Substitutions in a minibinder against a Sphingobacteriaceae single-stranded DNA-binding protein

A tryptophan on a loop is the most distinctive residue of this site on the Sphingobacteriaceae single-stranded DNA-binding protein. It sits beside strands carrying both leucines and basic residues. All structures and binding effects here were computed, not measured, and may be mistaken.

Target: MQQITGKLTADATVKTLESGKEVVRFSIVDNDSYKPKGSDETKQIATFFNCSYWFNTNVAKVLRKGAVVRLDGRLSARGYTTNTGDNGASLDFLANYINVLAYAAKKESETNAAATASEKATDEKDDLPF

Starting binder: SMEARVEAFLERILGKATDPAVRKELAGFAQMFRDFQLDNPEMFKNVKTEADLRQFFKDFFEVQADSLSPDLRRFLKRVLQ

Here is the predicted structure of the unmutated complex.
């Protein structure tokens, strides 16, 4: 059992298979940065994981672009060569458990009722998780 | 045992791959399915027949297809018809 953390690159989808089973599909990115010795420039490293979750599909409702998750499951890495001769790799993660560490921001109904309260500012009120 | 049934099924699929590169990638994909079954035995409790197991493997392929090489995708589409 392995653990990865990352941010959703797009909203998750629920795929209905030929058998009638439903699977949640999504991608996450792990962004890392470092400053090479002798450089003023910060370098970025992004690692993408193609994730599948075969259990409770209700979690897809909160798996929106920008949400941060920790996944427990099994990682598989496979190398391939494109038809132009370039080498690539696929990182696939079969998630057994999904822990939402940070929800995506919500903007649609964000502020109208809260703005009428005598609260100080409304700037952080809608950031509360469920 | 479901583990033995899965192994026998996967050996039959592997035996149909003649291209060495396809067979090597297929072996890795087959191992993913073995591990998935071992990690999630409850999901296989209603797999009673060879047709049920074949369908589950088709499901697993359908979920993972975008991460497979074009050659392996074509092979699996053909043999899982």
């Amino acid at each position: 059992m392995q653990q990865i953390t990352g941010k959703l690159t797009a909203d998750a989808t629920v795929k209905t298979l030929e058998s009638g089973k439903e699977v949640v599909r999504f991608s996450i990115v792990d962004n890392d940065s470092y400053k090479p010795k002798g450089s003023d420039e910060t370098k970025q490293i992004a690692t993408f994981f193609n994730c599948s979750y075969w259990f409770n599909t209700n979690v897809a409702k909160v798996l929106r672009k920008g949400a941060v998750v920790r996944l427990d499951g099994r990682l598989s890495a496979r190398g391939y060569t494109t038809n132009t001769g370039d080498n690539g790799a696929s990182l696939d993660f079969l998630a057994n458990y999904i822990n939402v560490l940070a929800y995506a921001a919500k903007k649609e109904s964000e502020t109208n009722a809260a703005a009428t309260a005598s609260e100080k500012a409304t700037d952080e009120k809608d950031d509360l998780p469920f | 045992s479901m583990e033995a049934r899965v192994e026998a099924f996967l050996e039959r699929i592997l035996g149909k791959a003649t291209d060495p590169a396809v067979r090597k990638e297929l072996a890795g994909f087959a191992q993913m399915f073995r591990d998935f079954q071992l990690d999630n035995p409850e999901m296989f409790k209603n797999v009673k027949t060879e047709a049920d197991l074949r369908q589950f493997f088709k499901d697993f392929f359908e979920v993972q297809a975008d991460s497979l090489s074009p050659d392996l995708r074509r092979f699996l589409k053909r043999v899982l018809q």

The 81-residue binder met the target mainly through helices 2 and 4. Substitutions always refer to the binder, and each variant was compared with the working design, initially the starting sequence.

1. D59G/D66L was strongly disfavored by the calculation. In helix 4, Asp59 had touched target Leu17, hydrogen-bonded to Ser19 and formed a salt bridge with Lys21, while Asp66 only grazed Arg25. No reliable pose emerged. Removing acids beside basic residues may have hurt, as may putting glycine in a helix.

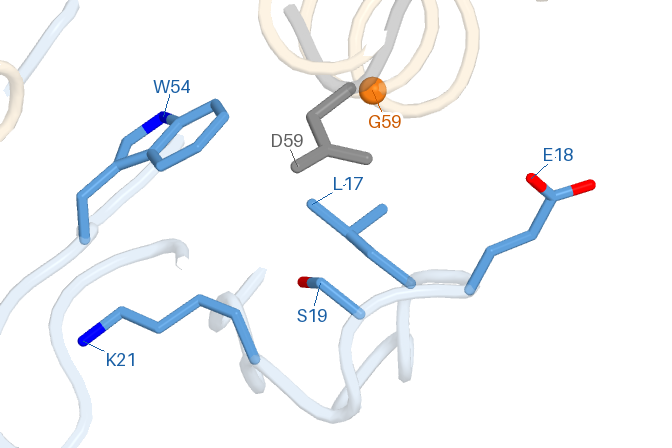
D59G near target Leu17, Ser19 and Lys21, with the old side chain gray, the new one orange and target residues blue. Only one of the repeated predictions is pictured each time, with dashes for its possible hydrogen bonds; the discussion ignores those that don't recur across predictions.

2. With N40Y/M43N, computed binding fell sharply. The loop residue Asn40 had hydrogen-bonded to target Asn96, and Met43 in helix 3 had rested against Trp54 and Phe55. The binder could not be placed confidently, perhaps because polar asparagine suited that aromatic pair poorly.

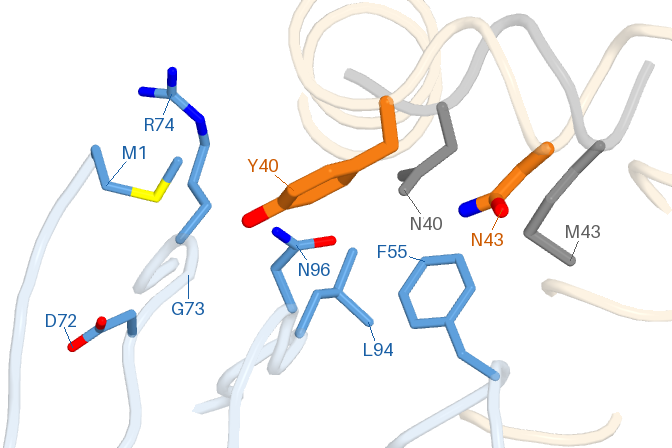
N40Y/M43N near target Phe55, Arg74 and Asn96.

3. F36Y/L68F was predicted to bind much more weakly. Tyr36 in helix 2 kept the phenylalanine's contacts with target Trp54 and Leu94 and added a hydrogen bond to Trp54. Phe68, in a loop, leaned on Arg78, which leucine had only brushed. Binder Glu62 shifted from Lys15 to Glu18, but the contacts did not explain so large a drop.

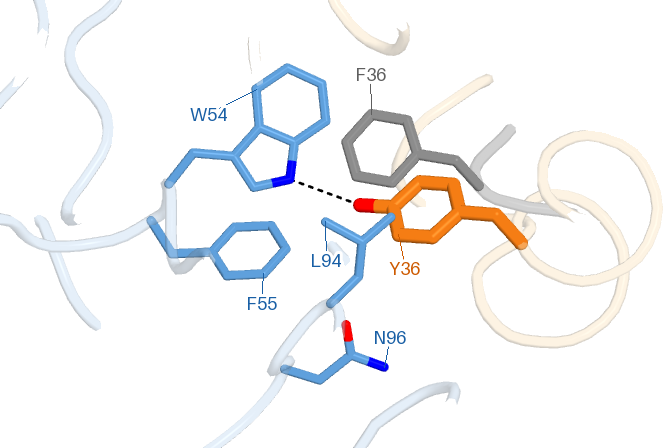
F36Y beside target Trp54 and Leu94.

4. The calculation disfavored F36A/Q64L. Ala36 lost target Trp54 and scarcely reached Leu94, probably leaving a hydrophobic gap. In helix 4, Gln64 had lightly touched Ser52, Asp92 and Leu94, whereas leucine made no lasting contact.

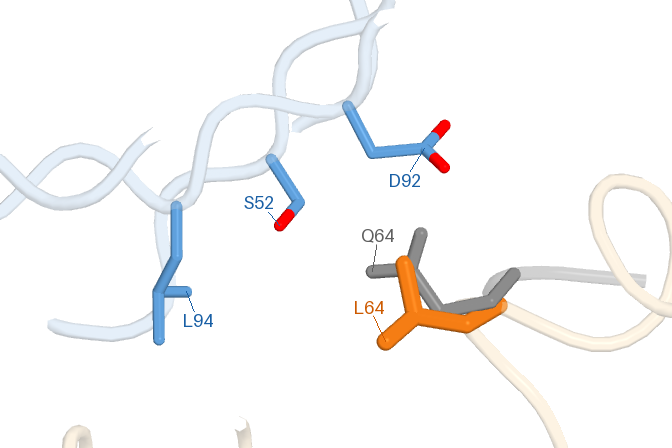
Q64L near target Ser52, Asp92 and Leu94.

5. Computed binding went far down for D39W/M43W. Trp39 in helix 2 traded a salt bridge with target Arg74 for contact with Met1. Trp43 kept Trp54 and Phe55 and reached Lys125 and Leu128 in the target's tail, while binder Phe60 lost Trp54. The added bulk apparently did not make up for these losses.

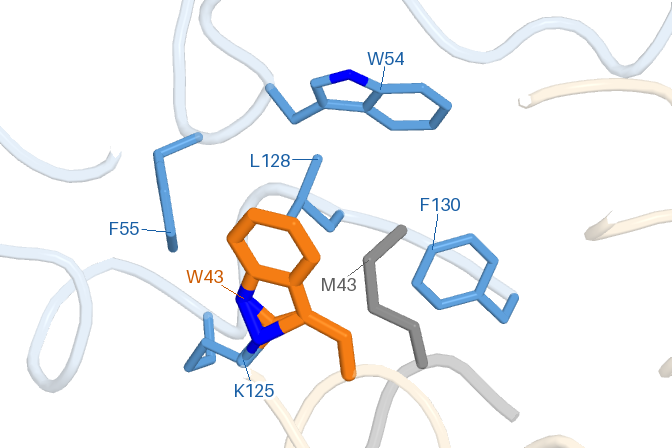
M43W with target Trp54, Phe55, Lys125 and Leu128.

6. F36Y/F60Y was heavily disfavored by the calculation. Both phenylalanines, from helices 2 and 4, had lain against target Trp54 and Leu94, and the tyrosines gave no dependable pose. Hydroxyls may be costly to bury on this nonpolar patch.

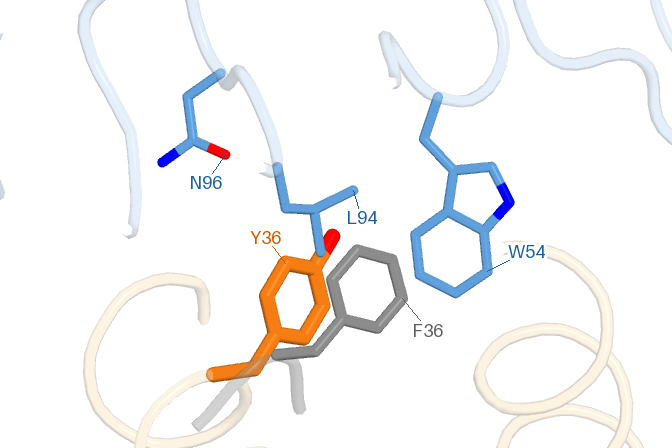
F36Y near target Trp54, Leu94 and Asn96.

7. For D39N/F56W, much weaker binding was predicted. Neutral Asn39 lost the salt bridge to target Arg74 and only skimmed Asn96. Trp56 in helix 4 kept Trp54 and added Lys21, but binder Phe60 left Trp54 and Ser67 lost its hydrogen bond to Asp92. As in variant 5, the missing charge was a plausible cause.

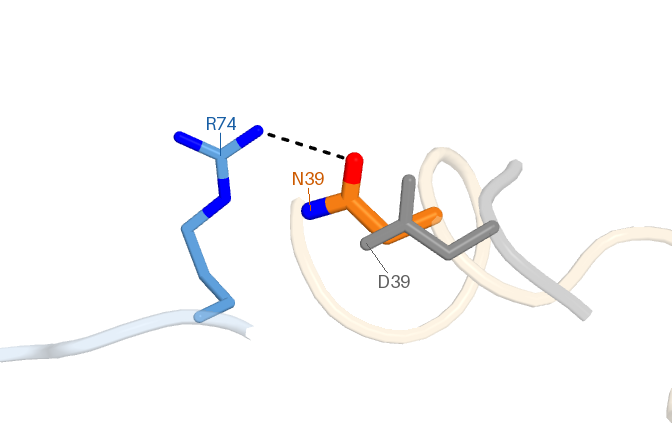
D39N beside target Arg74.

8. N40Q/M43V left computed binding about level and was not adopted. Gln40 touched target Asn96 and hydrogen-bonded to the Ala95 backbone, while Val43 held Trp54 but lost Phe55. The bridge from binder Asp59 to Lys21 and the contact from Phe60 to Trp54 also disappeared, suggesting that neither was indispensable.

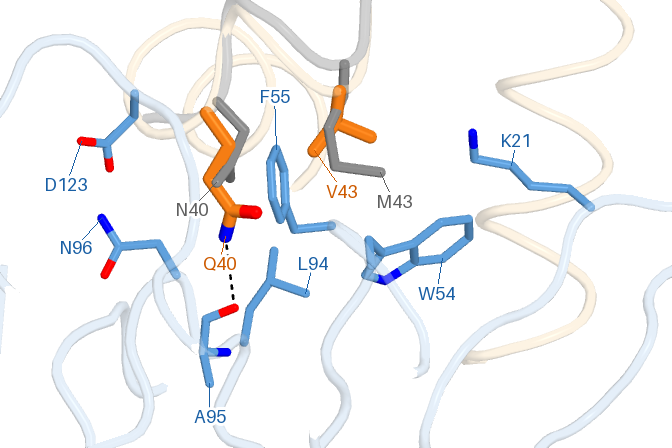
N40Q/M43V near target Trp54, Phe55, Ala95 and Asn96, with the old binder laid onto the new pose.

9. D39N/D59I drew a prediction of far weaker binding. It removed the acids that had paired with target Arg74 and Lys21, and no credible pose remained. Poorer charge complementarity was a likely reason, though the two effects could not be separated.

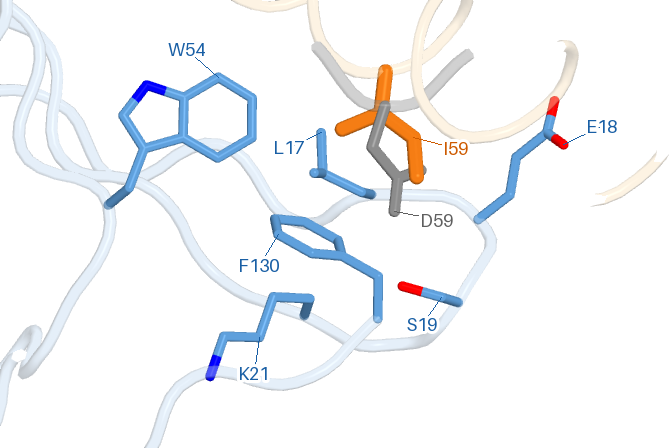
D59I near target Leu17, Ser19 and Lys21.

10. The calculation strongly disfavored E62Y/L68Y. Tyr62 in helix 4 preserved glutamate's contacts with target Lys15 and Leu17, including the backbone hydrogen bond to Lys15, and Tyr68 settled against Arg78. Binder Gln55 gained a hydrogen bond to Glu18, while Ser67 lost one to Asp92. These modest changes left the drop unexplained.

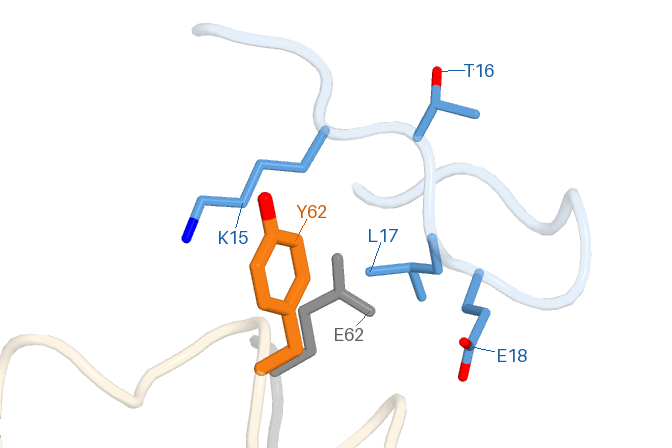
E62Y alongside target Lys15 and Leu17.

11. M43D/V63L sent computed binding steeply down. Val63 in helix 4 had nestled among target Leu17, Val23, Arg25 and Trp54, with a backbone hydrogen bond to Arg25. The variant had no trustworthy pose. Leucine may have crowded that niche, and Asp43 put a charge where methionine had met aromatic rings.

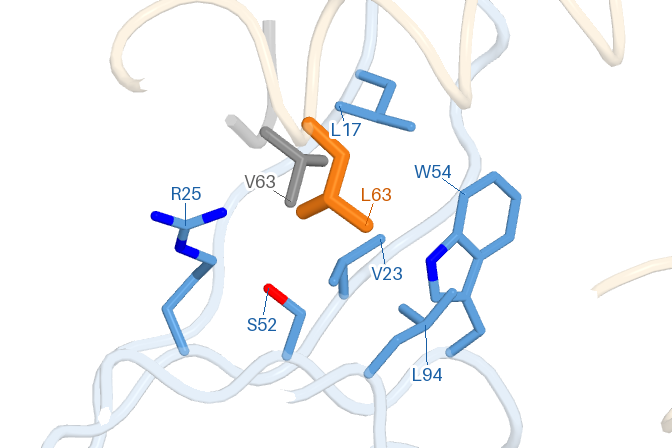
V63L among target Leu17, Val23, Arg25 and Trp54.

12. E62M/V63I was also predicted to bind far more weakly. Glu62 had lain along target Lys15 and Leu17, next to the Val63 niche, and again the pose was uncertain. Isoleucine exceeds valine by just one carbon, hinting at a tight fit, although losing the acid could also have mattered.

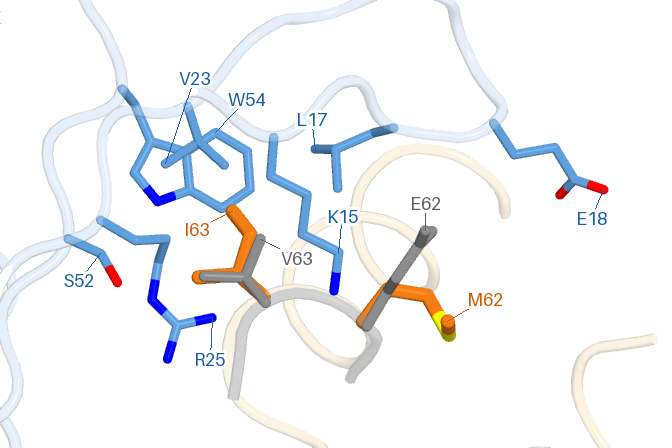
E62M/V63I near target Lys15, Leu17, Val23, Arg25 and Trp54.

13. K24R/M32F was favored by the calculation and became the working design. In helix 2, Met32 had touched only target Ser76, whereas Phe32 spread across Arg74, Ser76, Asp92 and Leu94. Binder Ser67 gave up a hydrogen bond to Arg78. Neither lysine nor arginine at 24 made lasting contact, so the broad ring lying on the strands was the likelier contributor, though it was not tested alone.

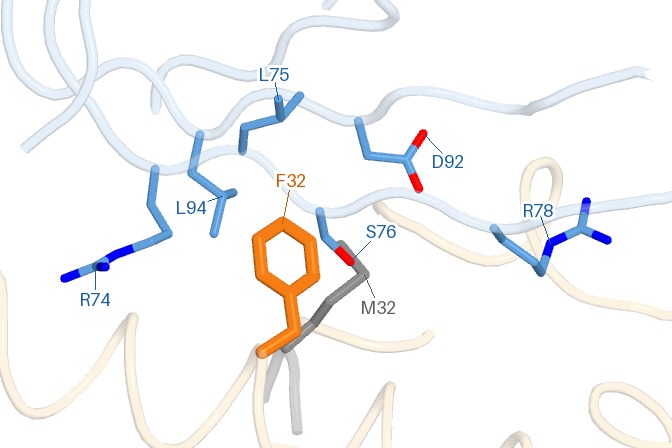
M32F against target Arg74, Ser76, Asp92 and Leu94.

14. With D35Y/Q64H, computed binding went up, and both substitutions joined the working design. Tyr35 in helix 2 kept aspartate's contact with target Arg74 and added Ser76. His64 replaced glutamine's glancing contacts with packing against Ser52 and Trp54 and a hydrogen bond to Ser52. Binder Arg24, Glu25 and Phe32 gained Gly79, Tyr80 and Phe93, respectively, while Phe32 lost Arg74 and Asn40 lost Phe55 and Asn96. Either ring may have helped by pairing a flat surface with a polar group.

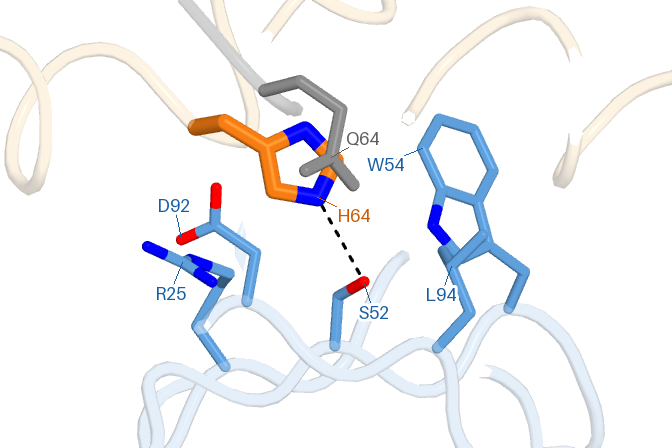
Q64H beside target Ser52 and Trp54.

15. R24S/S67L was predicted to bind much more weakly than this new working design. Ser24 no longer reached target Gly79. Leu67 in helix 4 retained Asn50 and the backbone hydrogen bond to Arg78 but lost serine's hydrogen bond to Arg25. Such polar surroundings probably suited a small hydroxyl better.

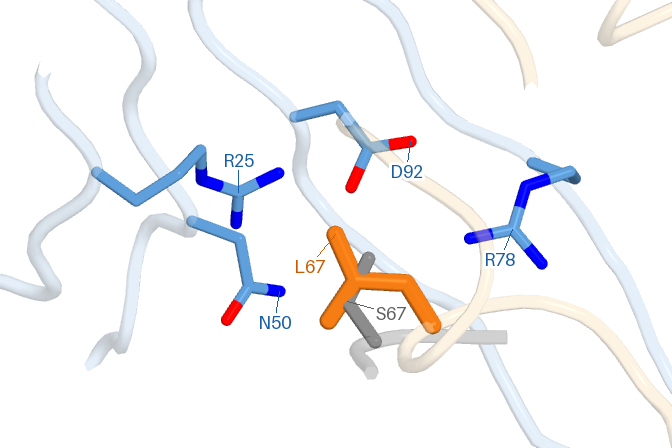
S67L near target Arg25, Asn50 and Arg78.

16. Y35F/L68I lowered computed binding greatly. Phe35 kept target Arg74 but lost Ser76, and Ile68 hardly met Arg78, against which leucine had by now packed. Binder Glu25 lost its salt bridge to Arg78, and Arg24 left Gly79. New polar contacts with Asn96, Glu18 and Ser19 apparently could not offset the loosening around Arg78.

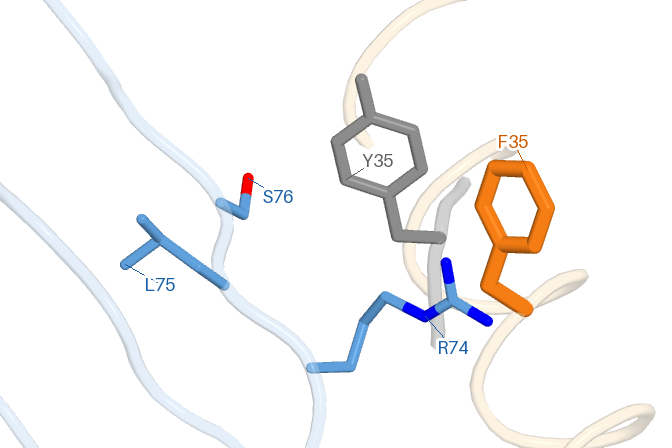
Y35F beside target Arg74 and Ser76.

17. F36N/D59N was strongly disfavored by the calculation. Phe36 had covered target Trp54 and Leu94, while Asp59 in this working design packed only against Leu17. No convincing pose was found. Swapping a hydrophobic ring for a small amide seemed the likelier cause.

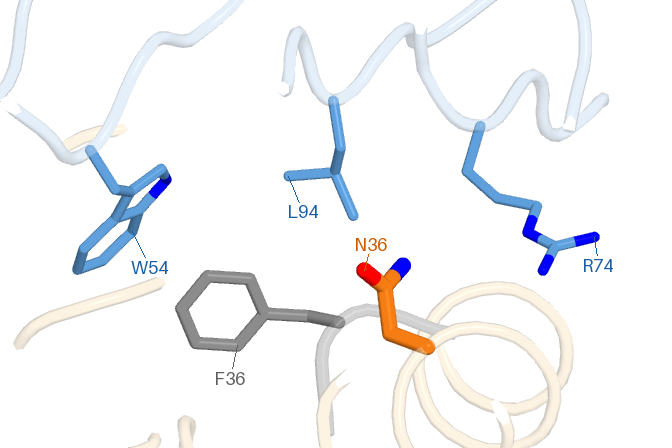
F36N near target Trp54 and Leu94, with the variant laid onto the earlier design's pose.

18. Weaker binding was predicted for F60L/E62R. Leu60 still touched target Trp54, and Arg62 brushed Glu18 where glutamate had brushed Lys15. Binder Asp39 and Met43 gained contacts, but Phe32 lost Ser76 and Phe93, and Val63 lost its backbone hydrogen bond to Arg25. The smaller side chain or the reversed charge may have shifted the binder.

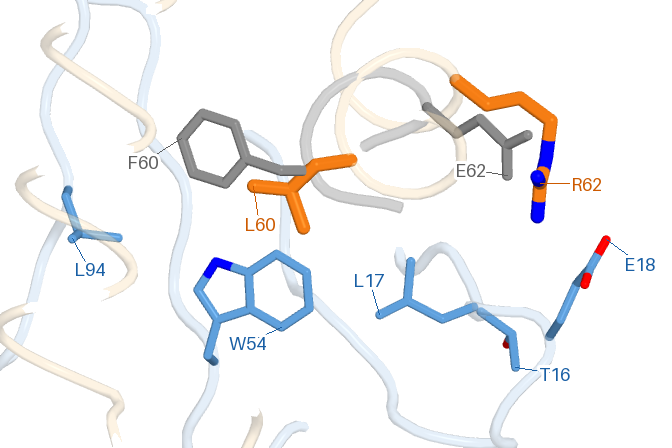
F60L/E62R near target Leu17, Glu18 and Trp54.

The best design was variant 14, carrying K24R/M32F/D35Y/Q64H. It had a confidently modelled interface and was predicted to bind far more tightly than the start.

Final binder: SMEARVEAFLERILGKATDPAVRRELAGFAQFFRYFQLDNPEMFKNVKTEADLRQFFKDFFEVHADSLSPDLRRFLKRVLQ

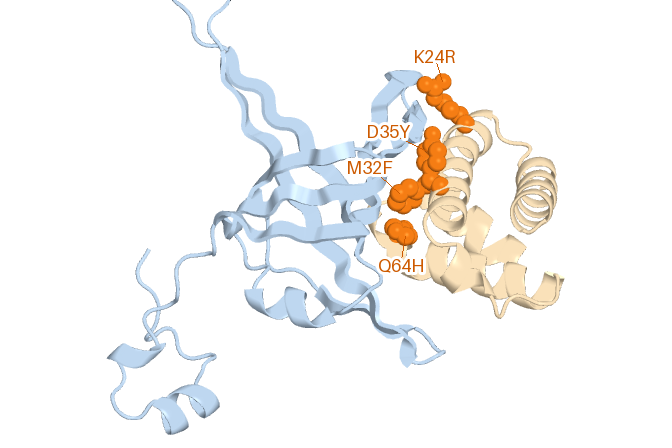
The final complex, with the target pale blue, the binder pale orange and side chains that differ from the start as orange spheres.

Since substitutions came in pairs, preferences at single positions remain inferences. The predictions favored nonpolar cover for target Trp54 and Leu94: phenylalanine at binder positions 36 and 60, methionine or possibly valine at 43, and a compact valine at 63. They also favored rings along the strands, with Phe32 over Ser76 and Leu94, Tyr35 against Arg74, and His64 hydrogen-bonding to Ser52.

The target's basic residues were met by binder acids, with Glu25 at Arg78, Asp39 at Arg74, and Asp66 at Lys15 and Arg25. Ser67 supplied a small hydrogen-bonding group, and Leu68 rested on Arg78. The predictions argued for avoiding polar replacements at 36, 43 and 60, extra bulk at 63 or 67, other side chains at 68, and removal of the acids at 39, 59 and 62.